The target is a phage protein from Lactobacillaceae: MNNETEVSQREMLKIIGIFRKNGFKGEYETFERSKENEGEYFVVVTDENTHIKGLFKANLTDGVVSFQHVLDDHNTVA

The starting antibody Fv, numbered sequentially along each chain, is: VH: QVQLVQSGAEVKKPGASVKVSCKAFGYTFTKFNIHWVRQAPGQGLEWVGWINGNSGNTNYAQKFQGRVTMTRDTSISTAYMELSRLRSDDTAVYYCARSVVNMKILQIWGQGTMVTVSS VL: DIQMTQSPSSVSASVGDRVTIACRASESIDNILNWYQQRPGKAPQLLIYAASPLQSGVPSRFSGSGSGTDFTLTINSLQPEDFATYYCQQAGKYPLTFGGGTKLEIK

Structure prediction before any mutation:
């Protein structure tokens, strides 16, 4: 049982809420918990309007979302 | 473009087995779960189970436990559902659908595969 | 298993009308309820997840609300393409279960 390391549905929905509060809407692909920074998650999401796939950081504690990189179809830095 | 393409219609006799395929395009297959949902003619939707594209772990509805087997081949980005000991009330369209792992939201659906079980 | 009860089972309406579809869960599912549209002969398509957020590409005339056991889908100003069957689906626990569907027909 690996529930402690996996991002739960409830966590994912909270993270999506943060994106939407910041005006971002998209198709979410993956959610990974940061091993280095508590409350921080890495999220792969495709922008609803531009269709560009990107890697984002999201923090549940402060509600901040920051763009990191554009990704290709294989989730590598484009 | 993200897409799930399923195998063609099947006609089977009671007691036989059927194996339906679901090929994924346009996304990293191993990052998602594939669910199977069926719909009998003129009826609603019934969840069968899911398979994890990466690990191959499965979760089956109790109703199908012992008769359903879900597998996948990561080299061709394809999921499979096999249903054994078919009976007439297994006649349905079988859909595959993609979800984010640990999320119970079925975002992308295949076109469906009609499986007809008749004498 | 969580039973999902939809009402009405069918509704007849005209283009431009507002329609409300109800979904009730047999036990609390918080807000983890999804809505799907199925046009005749087609696969279902996700409309709304987690009670209210719209899926990408879904027109704003669709809205969802509710929590706990009682949920609604509202379609404002019906368009010809909205005549379809609508299903709710609880995502609180396995097995995933769907409502019986609501068929929206043109009047």
């Amino acid at each position: 049982m690996n529930n402690e390391t996996e991002v739960s549905q409830r966590e994912m929905l909270k993270i999506i809420g943060i994106f939407r509060k910041n005006g971002f809407k998209g198709e979410y692909e993956t959610f990974e918990r940061s091993k280095e920074n508590e409350g921080e998650y890495f999220v792969v999401v495709t922008d609803e309007n531009t269709h560009i796939k990107g890697l984002f950081k999201a923090n549940l504690t402060d509600g901040v979302v920051s763009f990191q990189h554009v990704l290709d179809d294989h989730n590598t830095v484009a | 473009q993200v897409q799930l393409v399923q195998s063609g219609a099947e006609v089977k006799k009671p007691g036989a087995s059927v194996k339906v395929s679901c090929k994924a395009f346009g996304y990293t297959f191993t990052k998602f779960n594939i669910h199977w949902v069926r719909q009998a003619p003129g009826q609603g939707l019934e969840w069968v189970g899911w398979i994890n594209g990466n690990s191959g772990n499965t979760n089956y509805a109790q109703k199908f436990q012992g008769r359903v087997t879900m597998t996948r081949d990561t080299s061709i980005s394809t999921a499979y559902m096999e249903l054994s000991r078919l009976r007439s009330d297994d006649t349905a369209v079988y859909y595959c659908a993609r979800s984010v792992v640990n999320m119970k939201i079925l975002q992308i659906w295949g076109q469906g595969t009609m499986v007809t079980v008749s004498s | 298993d969580i039973q999902m009860t939809q009402s009405p089972s069918s509704v007849s309406a005209s283009v431009g009308d507002r329609v409300t579809i109800a979904c009730r869960a047999s036990e609390s599912i918080d807000n983890i309820l999804n809505w799907y549209q199925q046009r005749p002969g087609k696969a279902p398509q996700l409309l709304i997840y987690a009670a209210s957020p719209l899926q990408s590409g879904v027109p704003s005339r669709f809205s969802g609300s509710g929590s706990g056991t009682d949920f609604t889908l509202t379609i404002n100003s019906l368009q010809p393409e909205d005549f379809a069957t609508y299903y709710c689906q609880q995502a609180g626990k396995y097995p995933l279960t769907f409502g019986g569907g609501t068929k929206l027909e043109i009047k």

All structures and binding effects here are computed predictions, not measurements.

Problem: VH T28 grazes target E29 and the D73 to N75 loop, while VH V100 rests against target M12, E29 and F31. What are VH T28V and V100L together likely to do to binding?

Solution: Likely diminish it. VH V28 meets target H74 and VH L100 keeps valine's partners, but VH K104 loses its packing against target Q9. Either substitution could be responsible, and the starting design remains the running best.

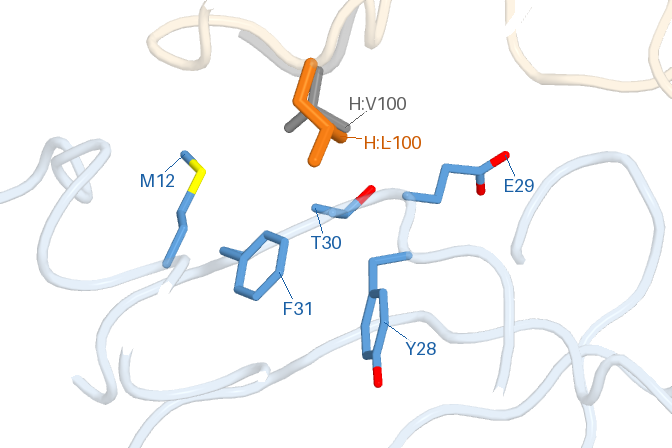
VH V100L beside target M12, E29 and F31, with the old side chain gray, the new one orange and target residues blue. Only one of the repeated predictions is pictured each time, with dashes for its possible hydrogen bonds; the text goes by what most predictions agree on, which may be fewer bonds.

Problem: VH K31 lies against target T30, and VH K104 holds target Q9 through packing and a backbone hydrogen bond. Is VH K31N with K104P an upgrade?

Solution: No, a large predicted downgrade, with no reliable placement on the target. Proline restricts the backbone and lacks an amide hydrogen, so it may disrupt CDR-H3, though this pair does not isolate its effect.

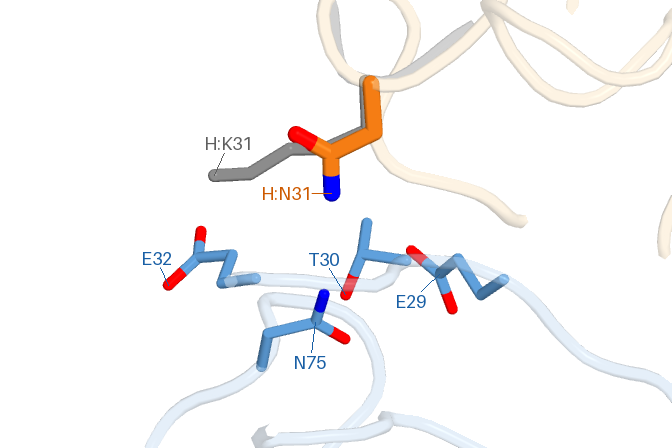
VH K31N, overlaid on the earlier design's pose, near target E29 and T30.

Problem: VH K31G removes the side chain touching target T30, and VL A91G trims a residue whose backbone bonds to target Q9. Which binds more strongly, this mutant or the running best?

Solution: Neither; they are predicted to be about equivalent, and the mutant is set aside. VH G31 makes no lasting contact, VL G91 keeps the backbone bond, and VL S56 gains a hydrogen bond to target E48. Neither lost side chain seems essential.

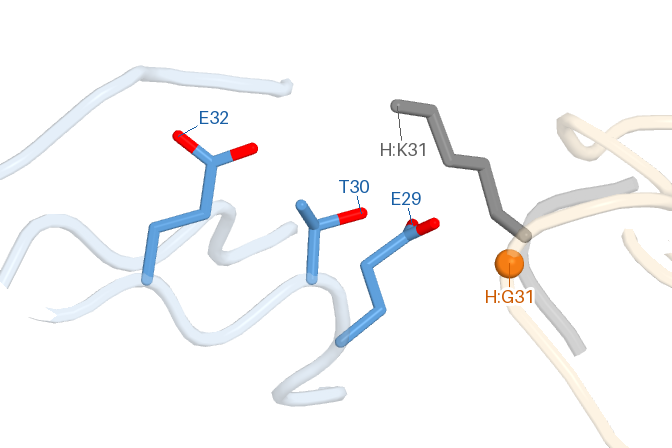
VH K31G beside target E29, T30 and E32.

Problem: VH M103 sits against target M12, next to VH K104 on target Q9. Were the binder to carry VH M103V and K104N, how would it fare against the running best?

Solution: Likely far worse. No dependable bound structure emerges. Shortening two adjacent side chains may undermine the fit of CDR-H3 against the target helix.

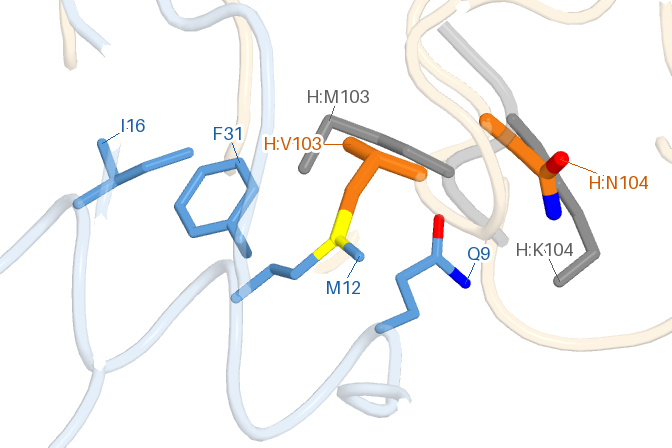
VH M103V and K104N with target Q9, M12, I16 and F31.

Problem: VH N102 hydrogen-bonds to target E6 and the backbone of V7, while VL S56 touches target E48. What are VH N102R and VL S56M likely to do to binding?

Solution: Likely weaken it. The arginine forms a salt bridge with target E6 and keeps the V7 bond, and the methionine spreads over target G26, E27 and E48. However, VH K104 lets go of target Q9, which may outweigh these gains even though the VH M103 backbone now bonds to it.

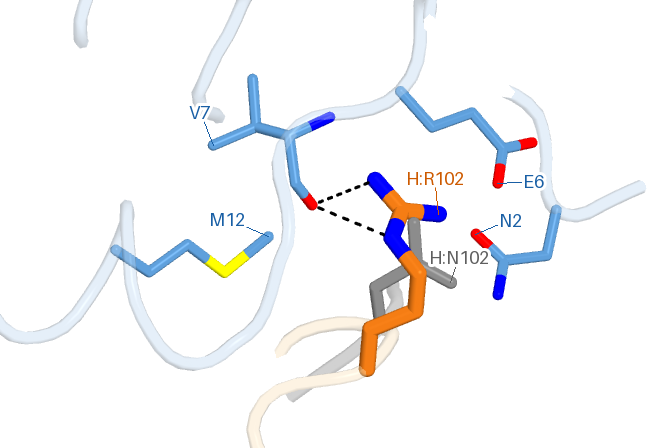
VH N102R near target E6, V7 and M12.

Problem: VL I32, in CDR-L1, leans on L13 in the target helix. Is VL I32L an upgrade?

Solution: Yes, a predicted upgrade, and it becomes the running best. The leucine only brushes target Q9, R10 and L13, but VH N102 gains packing against target E6 and VL S56 a hydrogen bond to target E48. The local contacts do not explain the gain; perhaps the different branching lets the whole Fv settle better.

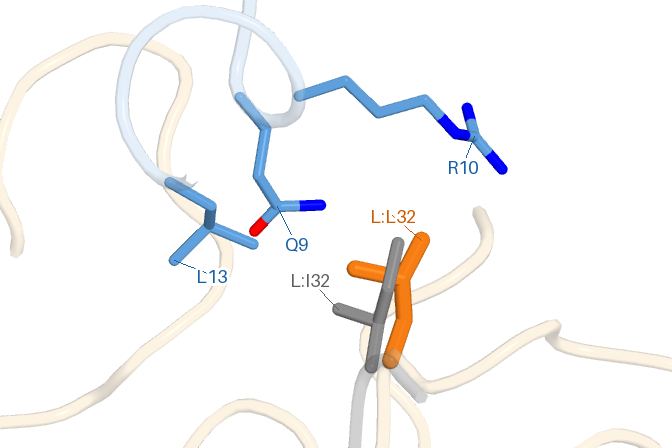
VL I32L beside target Q9, R10 and L13.

Problem: In the running best, VH T28 hydrogen-bonds to the backbone of target D73. Rank VH T28S against it: which binds more strongly?

Solution: Neither; they look equivalent in the prediction, so threonine stays. Serine only skims target E29 and D73, while VH K31 picks up contact with target E29. The bond to that loop seems to matter little.

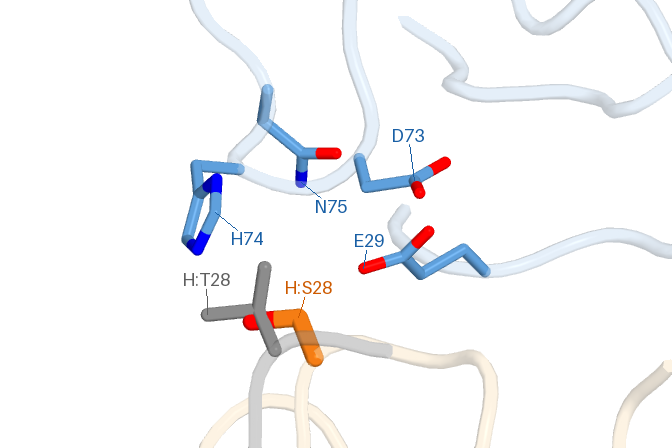
VH T28S near target E29, D73 and H74.

Problem: In CDR-H3, VH R98 forms a salt bridge with target E27, and VH V101 lightly touches target M12. With VH R98H and V101Y, how would the binder fare?

Solution: Likely much worse than the running best. The histidine has no stable partner, the tyrosine just reaches target E6, and VH T28 loses its bond to target D73. Histidine is shorter than arginine and mostly neutral, so the broken salt bridge is a plausible cause, though tyrosine's bulk may contribute.

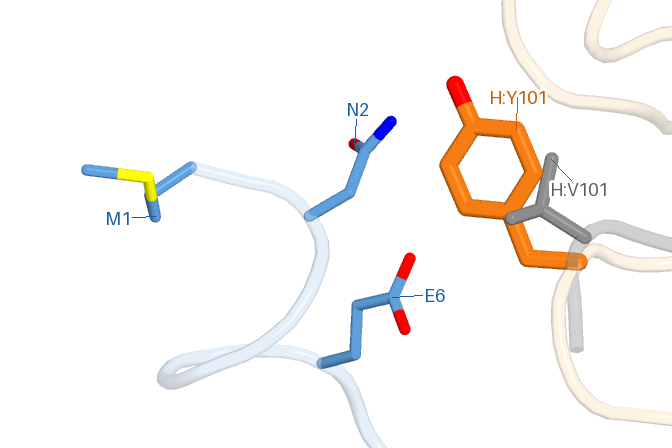
VH V101Y near target M1, N2 and E6.

Problem: VH S55, in CDR-H2, has no regular target partner, whereas VL D30, in CDR-L1, makes a salt bridge with target R10. What are VH S55Y and VL D30I likely to do to binding?

Solution: Likely diminish it sharply. The mutant cannot be placed with confidence. Isoleucine cannot pair with arginine's charge, which is a reasonable suspect, but the tyrosine's effect is not separated.

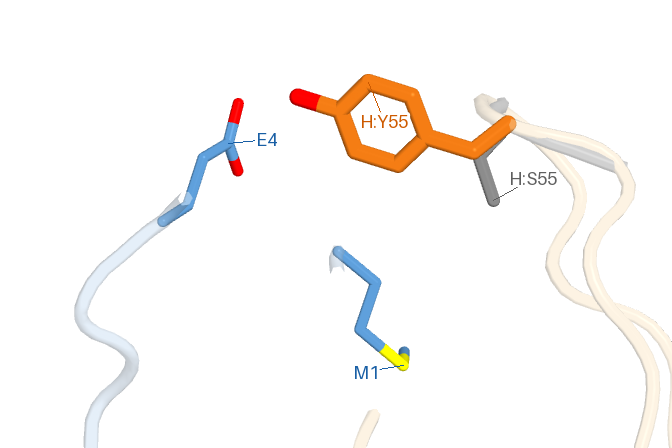
VH S55Y, overlaid on the earlier design's pose, near target M1 and E4.

Problem: VL A91, in CDR-L3, bonds to target Q9 through its backbone. Is VL A91G alone an upgrade?

Solution: No, more of a predicted sidegrade, and alanine stays. Glycine keeps the bond, which needs no side chain. VH V100 slips off target E29 and VH N102 loses its bond to target V7, at no evident cost.

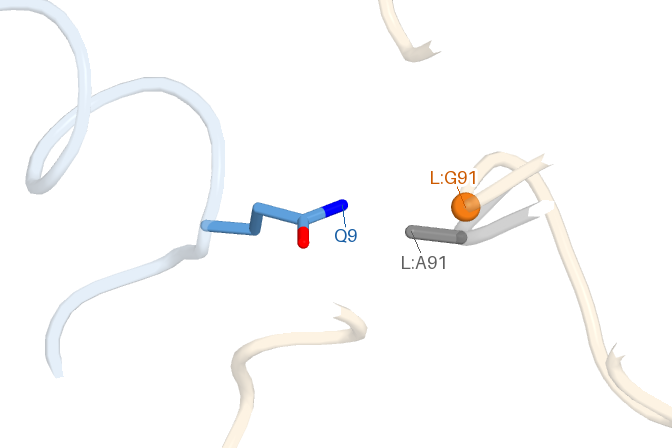
VL A91G beside target Q9.

Problem: VL D30Q puts a neutral amide in place of the carboxylate paired with target R10. Which binds more strongly, the mutant or the running best?

Solution: The running best, by a wide predicted margin. Glutamine still hydrogen-bonds to target R10, but packing is lost between VH V100 and target E29 and between VL S56 and target E48. A neutral hydrogen bond appears to be a poor replacement for the charge pair.

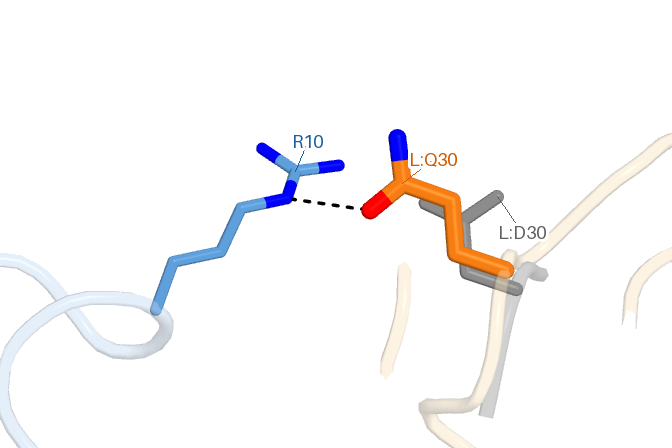
VL D30Q facing target R10.

Problem: VH T28 bonds to the backbone of target D73, and VH K104 both bonds to and lies along target Q9. Were the binder to carry VH T28L and K104E, how would it fare?

Solution: Likely worse than the running best. Leucine trades the hydrogen bond for contact with target H74 and N75. Glutamate keeps the backbone bond to target Q9 but not the packing. Since VH T28S is tolerated, suspicion leans toward the charge reversal, although a hydrophobic residue at VH 28 could also hurt.

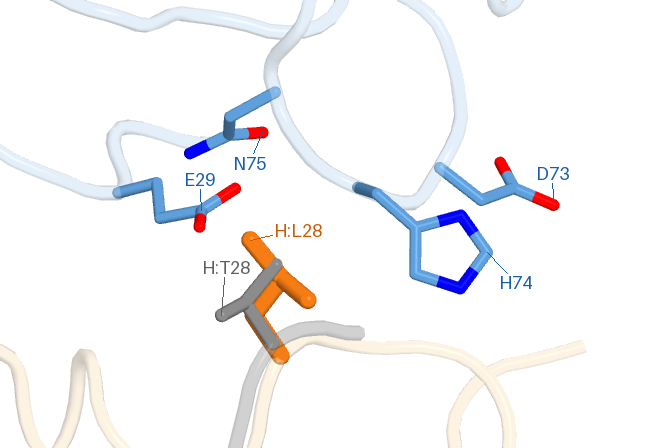
VH T28L near target D73, H74 and N75.

Problem: VL D30Y swaps the acidic partner of target R10 for an aromatic ring. What is it likely to do to binding?

Solution: Likely reduce it greatly. Tyrosine finds no steady contact, and VH K104 stops packing against target Q9. Aromatic rings can stack on arginine, but nothing of the kind appears here to offset the lost salt bridge.

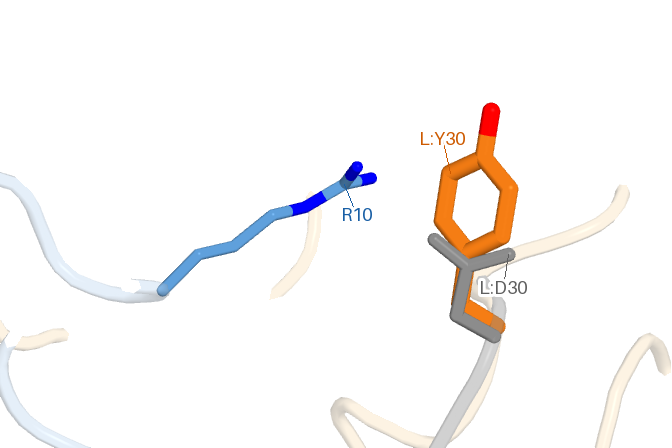
VL D30Y and target R10.

Problem: VL D30S offers target R10 a small polar side chain instead of its salt bridge partner. Is it an upgrade?

Solution: No, a predicted downgrade. Serine does not engage the target, and VH K104 again loses packing against target Q9. The penalty is milder than for glutamine or tyrosine, perhaps because serine is easier to accommodate, but all three point to a need for negative charge.

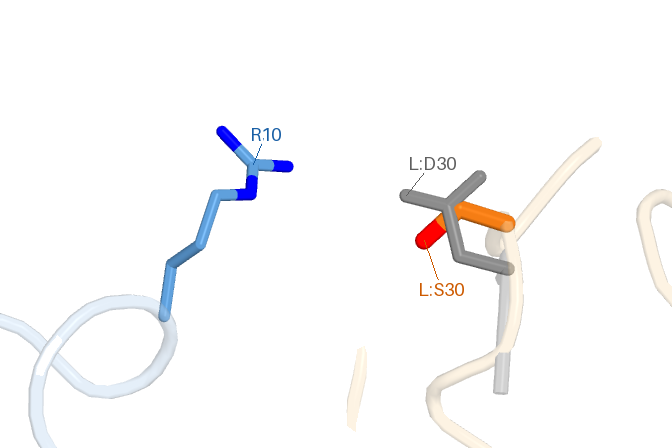
VL D30S near target R10.

Problem: Framework residue VL Y49 covers target L13 and I16, and VL S56 touches and hydrogen-bonds to target E48. Rank VL Y49S with S56R against the running best: which binds more strongly?

Solution: The running best is predicted to. The arginine makes salt bridges with target E27 and E48, but VL S49 loses touch with the target. Uncovering the helix's hydrophobic face probably costs more than the new charge pairs return, though neither substitution is tested alone.

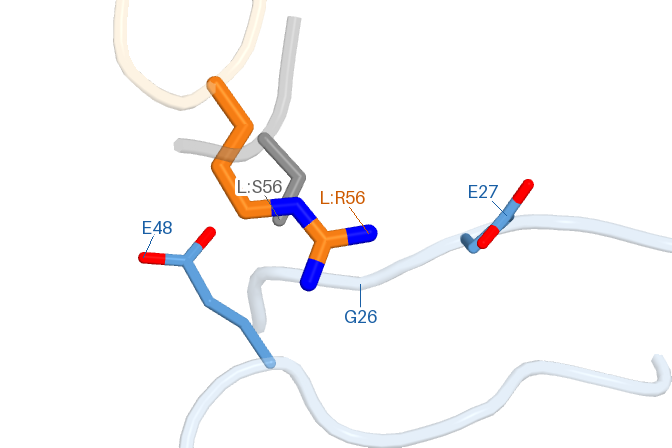
VL S56R beside target G26, E27 and E48.

Problem: VH M103 presses against target M12, and VL S56 bonds to target E48. Were the binder to carry VH M103Q and VL S56H, how would it fare?

Solution: Likely far worse than the running best, with no trustworthy complex to inspect. A polar amide may suit the greasy surface around target M12 poorly, but the histidine could share the blame.

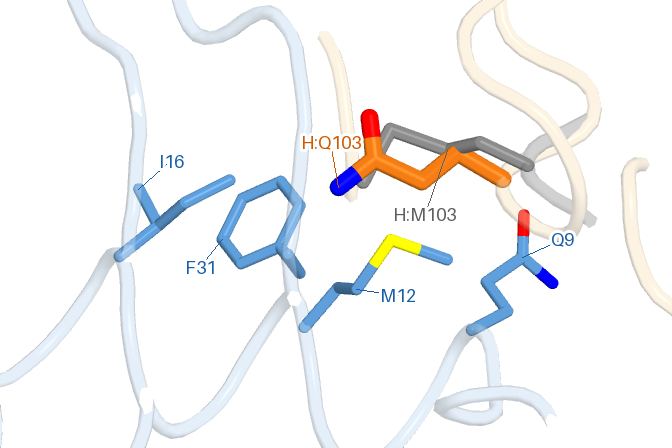
VH M103Q, overlaid on the earlier design's pose, with target M12, I16 and F31.

Problem: VH I105, in CDR-H3, makes only glancing contact with target Q9 and L13. What is VH I105A likely to do to binding?

Solution: Likely diminish it severely. Alanine makes no lasting contact, neighboring VH K104 loses its backbone bond to target Q9, and VL S56 loses packing against target E48. The isoleucine may brace the loop, which would make it more important than its own contacts suggest.

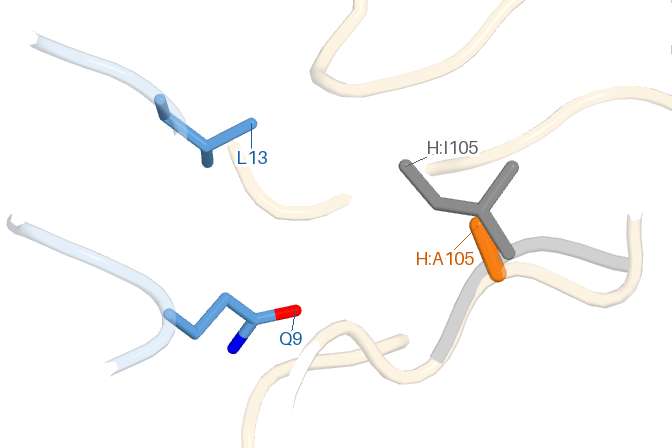
VH I105A near target Q9 and L13.

Problem: VH K31 rests on target T30, and VL P53, in CDR-L2, on target R20. Is VH K31N with VL P53F an upgrade?

Solution: Yes, a predicted upgrade, and both join the running best. The asparagine hydrogen-bonds to target E29 and packs against E29 and T30. The phenylalanine extends across target I16, G17 and R20, where glycine's lack of a side chain may leave room for a ring. VH M103 also reaches target F31. Either substitution, or both, could supply the gain.

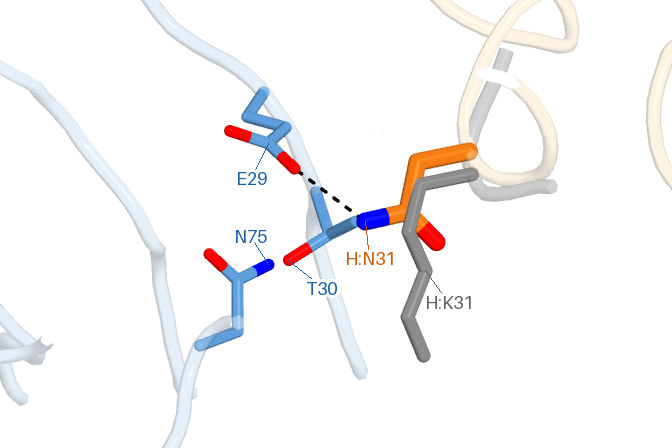
VH K31N beside target E29, T30 and N75.

The best design overall carries VH K31N, VL I32L and VL P53F, has a confidently modelled interface, and is predicted to bind far better than the start: VH: QVQLVQSGAEVKKPGASVKVSCKAFGYTFTNFNIHWVRQAPGQGLEWVGWINGNSGNTNYAQKFQGRVTMTRDTSISTAYMELSRLRSDDTAVYYCARSVVNMKILQIWGQGTMVTVSS VL: DIQMTQSPSSVSASVGDRVTIACRASESIDNLLNWYQQRPGKAPQLLIYAASFLQSGVPSRFSGSGSGTDFTLTINSLQPEDFATYYCQQAGKYPLTFGGGTKLEIK

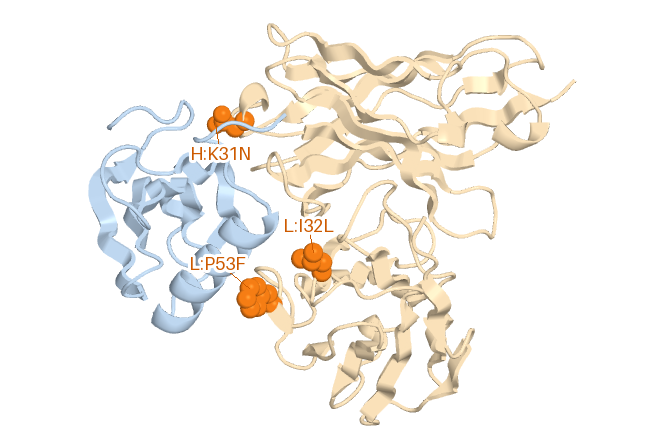
The final complex, with the target pale blue, the binder pale orange and side chains that differ from the start as orange spheres.

The predictions favor a binder that matches the target helix from Q9 to R20 in both charge and shape. The clearest preference is for aspartate at VL 30, opposite target R10, where every neutral replacement tried fares worse. Target L13, I16 and G17 suit hydrophobic cover, provided by VL Y49, A50 and F53, and leucine is favored over isoleucine at VL 32.

In CDR-H3, the favored arrangement keeps VH M103 on target M12 and F31, VH K104 on target Q9, VH N102 on target E6, a positive VH R98 near target E27, and a bulky VH I105. Only the last is tested alone, so the others are less certain. Likewise, the amide at VH 31 facing target E29 and the ring at VL 53 are supported only as a pair.

Serine at VH 28 and glycine at VL 91 are tolerated without predicted benefit. The predictions argue against removing the charge at VL 30, shrinking the hydrophobic residues around the helix, putting proline at VH 104, and accepting new salt bridges at the edge of the site at the expense of contacts along the helix.